Nanobody mutations against a Streptomyces anti-sigma factor antagonist

A phenylalanine on a loop is the only aromatic residue in this site on the anti-sigma factor antagonist from Streptomyces. The site also includes helical leucines, two aspartates and an arginine. All structures and binding effects here are computed, and none is measured in a laboratory.

Target sequence: MGTTADLSQGYRVIRATGELDILTTPLLAGKLAEAQRGNRIPYLVADLTDVTFMDCTALGPLCTTRARCLDRTGWLRLVYSGRAVGLLLRAVDLTGAFPRYATVDAARQGVASAGCH

Starting nanobody: QVQLVETGGGLVQTGGSLRLSCKASGRGFSILKMGWFRQAPGKERDFVAKIAWIGGITTYADSVKGRFTISRDNASNMVYLLMNNLKPEDTAVYYCAALVQPPGRPLVNVDFDYWGQGTQVTVSS

Computed backbone of the complex, before any changes:
Amino acid sequence: MGTTADLSQGYRVIRATGELDILTTPLLAGKLAEAQRGNRIPYLVADLTDVTFMDCTALGPLCTTRARCLDRTGWLRLVYSGRAVGLLLRAVDLTGAFPRYATVDAARQGVASAGCH
Amino acid sequence: QVQLVETGGGLVQTGGSLRLSCKASGRGFSILKMGWFRQAPGKERDFVAKIAWIGGITTYADSVKGRFTISRDNASNMVYLLMNNLKPEDTAVYYCAALVQPPGRPLVNVDFDYWGQGTQVTVSS
């Protein structure tokens, strides 16, 4: 699983690839915590487009990060397209908290994708 | 495999209260959500309440909002349904349900996969 962050644009992007499970989730959690460090209002995009598998271990850090961002008047938005992330979020009733964004640019603008398939 | 066992049903007067409990037991699973359904004689099984395991978000059927409260104890794999201000129309067999994810395997649906045996709740006039 790989992750990246882009801190140059007033919002930060954390990119994950591959499998998000108990072995890889600590890396994601660390990058999310690092991305919200400092006095800036945290505007974070987690780009999960290339995540091929996700189990419930990744949900904790995502929920914790979202709550921290909201507490500081920021946000955490997720980019995903595959069924791995979408089905899990639906199964735990988190699609309201994590609406689907089709691209990083859409997430930056707050333009969520309509409907689910 | 997961087994769900409900307890706490019984007979109660209109306006009374009951608390249902359900324990999920078994091996090799992570709970994603749990919920309660009910089935009155001659009717289809109706949704009552559900709770997401990780985030704790609750959802209720309109007919029970404000009267019923679902809660969970993640450490013991228990879900509860506190039913207040019971009415005769709440009479039904109440079923516990769960959706689980086996470790390392992708989720294939979002429907509840496992069901308990049911516990009878009877609300007398």

Numbering runs sequentially along each chain, without an antibody numbering scheme. Each step mutates the working design, the best nanobody so far, and is compared with it. Residues belong to the nanobody unless marked as the target's.

1. Q: What do A52T and L107V do together? A52 in CDR2 rests on target V92, and L107 in CDR3 on target L87. A: The pair is predicted to be helpful and enters the working design. T52 reaches target V92 and D93, while V107 touches target L87 and L88. These compact, branched side chains may fit more snugly, though neither can be credited alone.

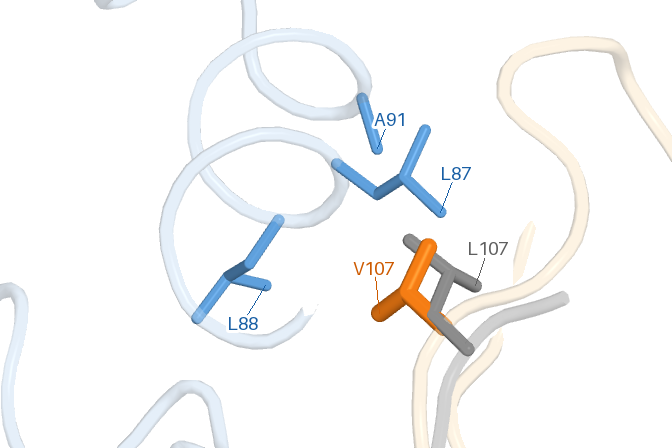
L107V beside target L87, L88 and A91, with the old side chain gray, the new one orange and target residues blue. In every panel, a dashed line is a polar contact in that particular model; only those that persist from model to model count as bonds in the text.

2. Q: How do L32F and I54P fare? L32 in CDR1 contacts target C56, L88 and V92, and I54 in CDR2 meets target L59. A: They are predicted to be very harmful, and no reliable binding pose emerges. The aromatic ring may crowd its neighbors, or proline may distort CDR2.

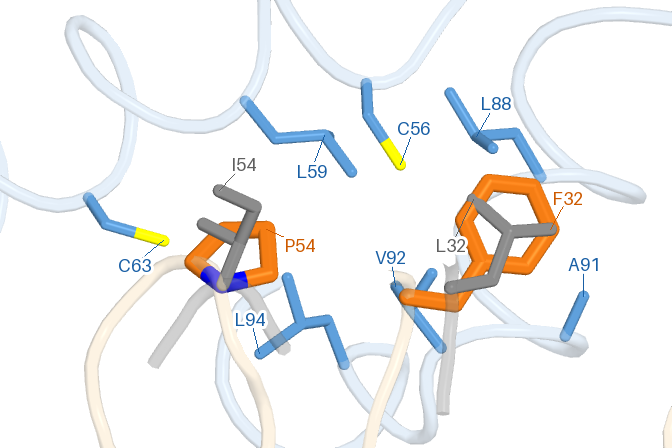
L32F and I54P with target C56, L59, C63, L88, A91, V92 and L94.

3. Q: What follows from P106E and V107G in CDR3? P106 lies against target F53, and V107 against target L87 and L88. A: The prediction is that they are strongly harmful. The complex cannot be modelled with confidence. Both mutations remove nonpolar packing and probably loosen the loop.

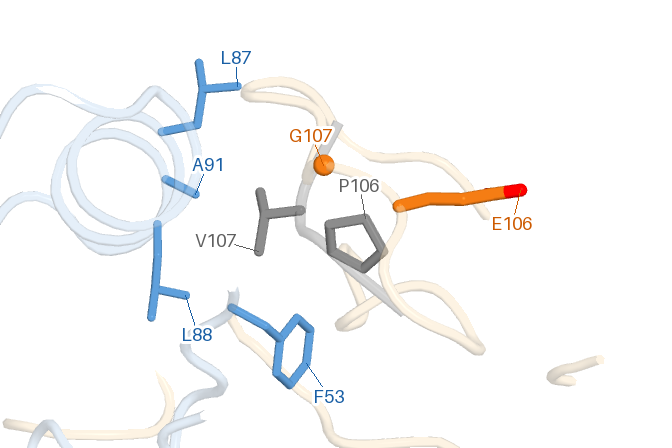
P106E and V107G with target F53, L87, L88 and A91.

4. Q: What about L32V with K50H? L32 touches target C56, L88 and V92, while K50 in CDR2 forms a salt bridge with target D93. A: This combination is predicted to be very harmful, leaving the pose uncertain. Valine has less reach than leucine, and histidine is shorter than lysine and mostly uncharged, so either contact could suffer.

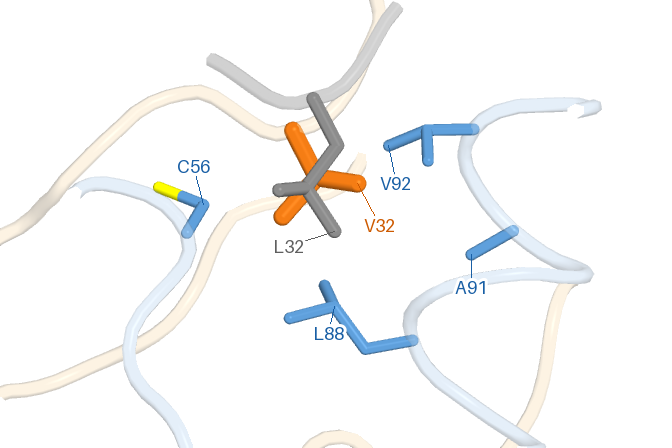
L32V with target C56, L88, A91 and V92.

5. Q: What does Q101M do in CDR3? Q101 lies against target D55 and hydrogen-bonds to the backbone of target C56. A: On its own, it is predicted to be severely harmful. No dependable pose is found. Methionine is similar in size but lacks the amide, suggesting that the hydrogen bond matters.

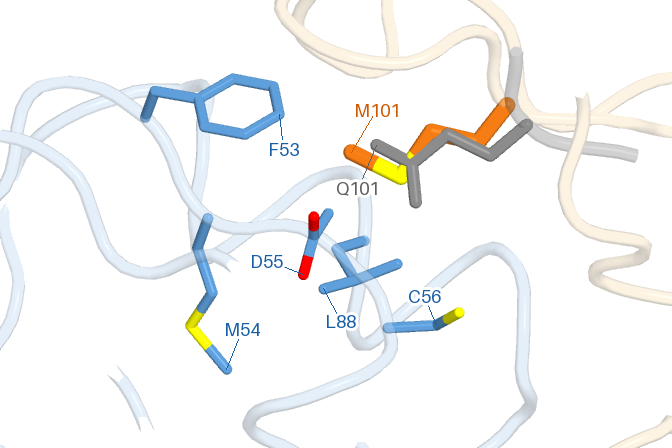
Q101M with target F53, M54, D55, C56 and L88.

6. Q: How do I54V and D113E compare with the working design? I54 contacts target L59, while D113 in CDR3 has no consistent target partner. A: Predicted to be helpful, both are carried forward. V54 still meets target L59, and E113 likewise makes no lasting contact. The contacts do not explain the gain or show which mutation supplies it.

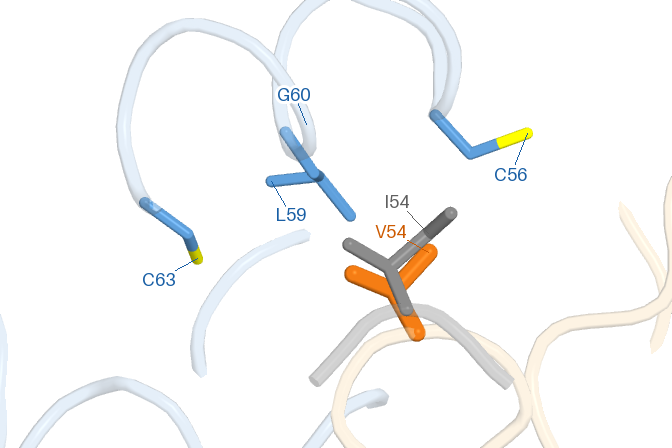
I54V with target C56, L59, G60 and C63.

7. Q: What does Q101M do in this updated design? Q101 now hydrogen-bonds to the backbone of target M54 and C56 and rests on target D55. A: It is again predicted to be very harmful. M101 settles against target F53 and D55 without those hydrogen bonds. Nonpolar packing seems a poor replacement for pairing with the target's backbone.

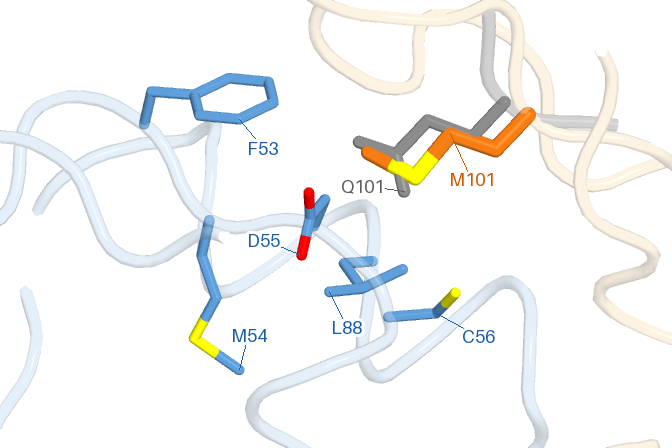
Q101M in the updated design, with target F53, M54, D55, C56 and L88.

8. Q: What comes of K33I and V110W? K33 in CDR1 grazes target A91, and V110 in CDR3 sits on target R90 and A91. A: Together they are predicted to be highly harmful, with no trustworthy placement on the target. Tryptophan may be too bulky against this helix, though losing the lysine could also matter.

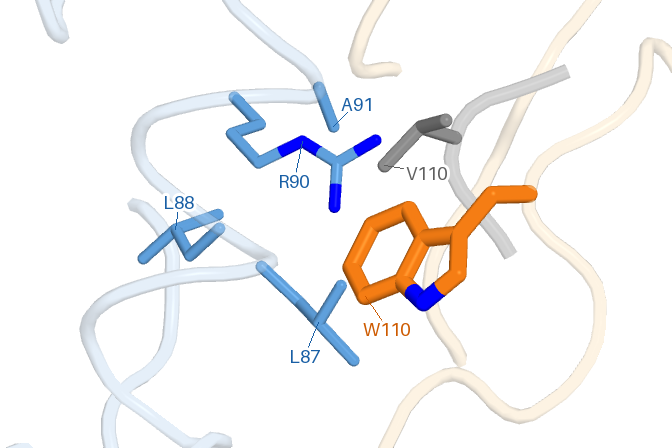
V110W laid onto the earlier design's pose, with target L87, L88, R90 and A91.

9. Q: How do S30F and V107A play out? S30 in CDR1 brushes target C56, and V107 contacts target L87 and L88. A: The step is predicted to be very harmful. F30 gains packing on target C56 and T57, but A107 retains only target L88. Losing target L87 may outweigh the gain, or the ring itself may fit poorly.

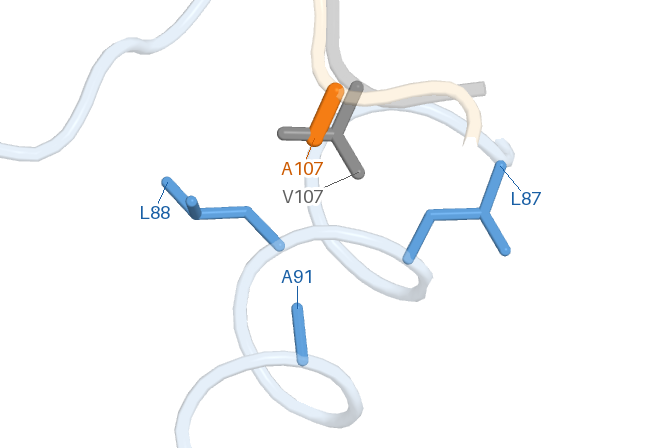
V107A with target L87, L88 and A91.

10. Q: What is the effect of K33R, where the lysine only skims target A91? A: It is predicted to be harmful. R33 hydrogen-bonds to the backbone of target R90 and A91 and forms a salt bridge with target D93. However, K50 loses its bridge to target D93, Q101 its bond to target C56, and P106 its packing on target F53. Arginine appears to gain its contacts at the expense of existing ones.

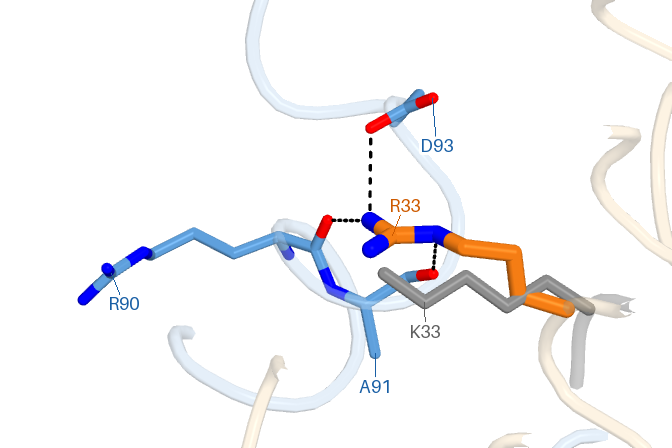
K33R with target R90, A91 and D93.

11. Q: What happens with I57L in CDR2, where isoleucine leans on target D93? A: The swap is predicted to be harmful. L57 only brushes target V92, D93 and L94. The two side chains are isomers, so isoleucine's branching near the backbone probably suits this loop better.

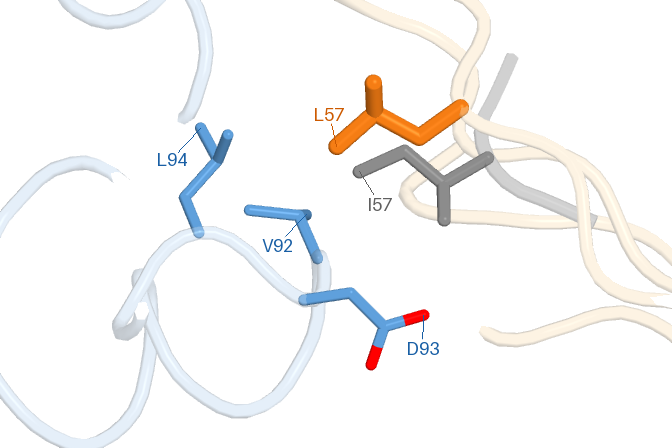
I57L with target V92, D93 and L94.

12. Q: What do K50L and N109D bring? K50 pairs with target D93, and N109 in CDR3 lightly touches target A91. A: They are predicted to be strongly harmful. L50 hardly reaches target D93, and D109 keeps no regular contact. The lost salt bridge is a likely cause, although the added negative charge may contribute.

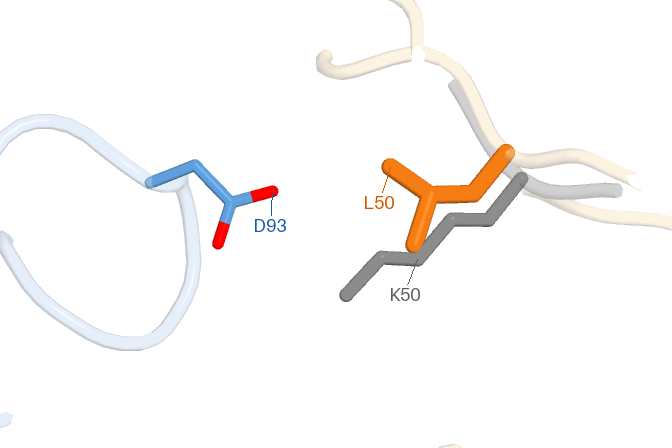
K50L with target D93.

13. Q: How does CDR3 respond to L99R and P106S? L99 contacts target A91, and P106 target F53. A: The pair is predicted to be very harmful and yields no convincing pose. Arginine brings charge to a nonpolar contact, and serine gives up proline's ring. Either could be responsible.

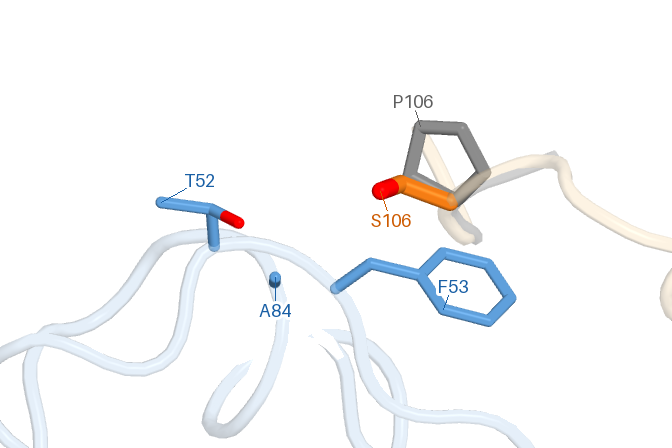
P106S with target T52, F53 and A84.

14. Q: What does G55A change in CDR2, where glycine has no sustained target contact? A: This mutation is predicted to be helpful and joins the working design. A55 just reaches target L94. So light a touch explains little, but the methyl group may also steady the loop.

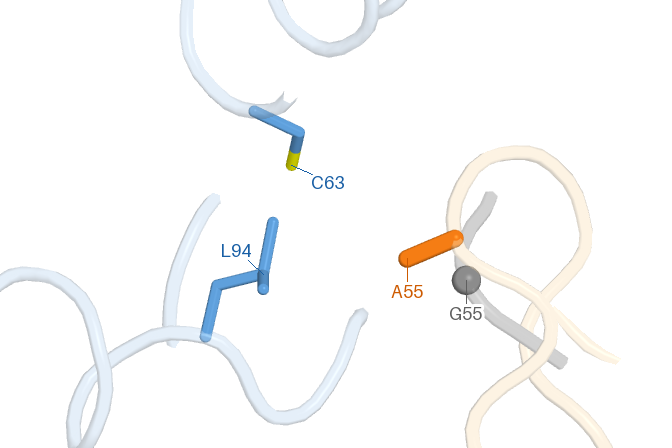
G55A with target C63 and L94.

15. Q: What about I57K, with I57 now resting on target D93 and L94? A: Lysine here is predicted to be harmful. K57 hydrogen-bonds to the backbone of target D93 without forming a salt bridge, and Q101 gains a bond to the backbone of target M54. These apparently fail to repay the loss of isoleucine's packing.

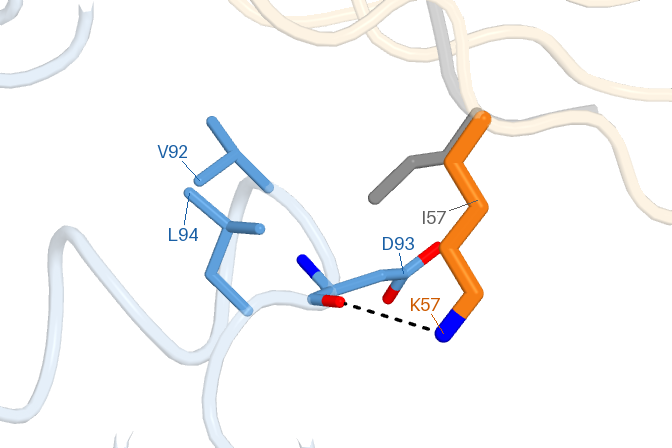
I57K with target V92, D93 and L94.

16. Q: What results from I57N with V110E? I57 contacts target D93 and L94, and V110 target R90 and A91. A: The combination is predicted to be very harmful. N57 only grazes target V92, D93 and L94. E110 lies against target L87, R90 and A91 and forms a salt bridge with that arginine. Weaker packing at position 57 would fit the other substitutions there, but the glutamate's own effect is unknown.

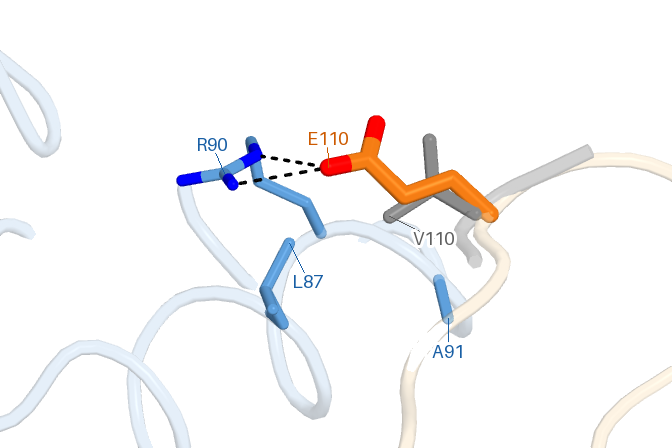
V110E with target L87, R90 and A91.

The best design overall comes from step 14 and carries A52T, I54V, G55A, L107V and D113E. It is predicted to be a large improvement on the start, with moderate confidence in the modelled interface.

Final nanobody: QVQLVETGGGLVQTGGSLRLSCKASGRGFSILKMGWFRQAPGKERDFVAKITWVAGITTYADSVKGRFTISRDNASNMVYLLMNNLKPEDTAVYYCAALVQPPGRPVVNVDFEYWGQGTQVTVSS

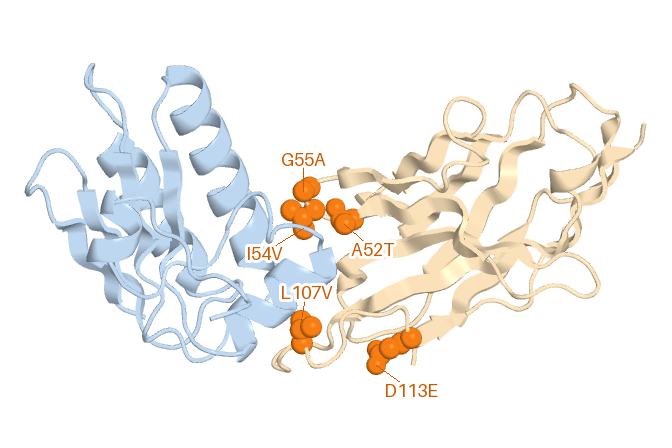
The final complex, with the target pale blue, the nanobody pale orange and side chains that differ from the start as orange spheres.

The predictions favor modestly sized, mostly nonpolar side chains across this site. L32 and T52 cover target V92, V54 meets target L59, and I57 rests on target D93 and L94, with A55 nearby. In CDR3, P106 meets target F53, V107 spans target L87 and L88, and V110 sits on target R90 and A91.

They also favor a few well-placed polar groups: the Q101 amide bonding to the backbone of target C56, the K50 charge paired with target D93, and K33 bonding to the backbone of target A91 in the final model.

The clearest changes to avoid, each predicted to be harmful alone, are methionine at nanobody position 101, arginine at 33, and leucine or lysine at 57. Paired mutations more tentatively warn against adding aromatic bulk, shrinking V107, or replacing K50 or P106. Throughout, the predictions favor preserving existing packing and polar partners over trading them for new contacts.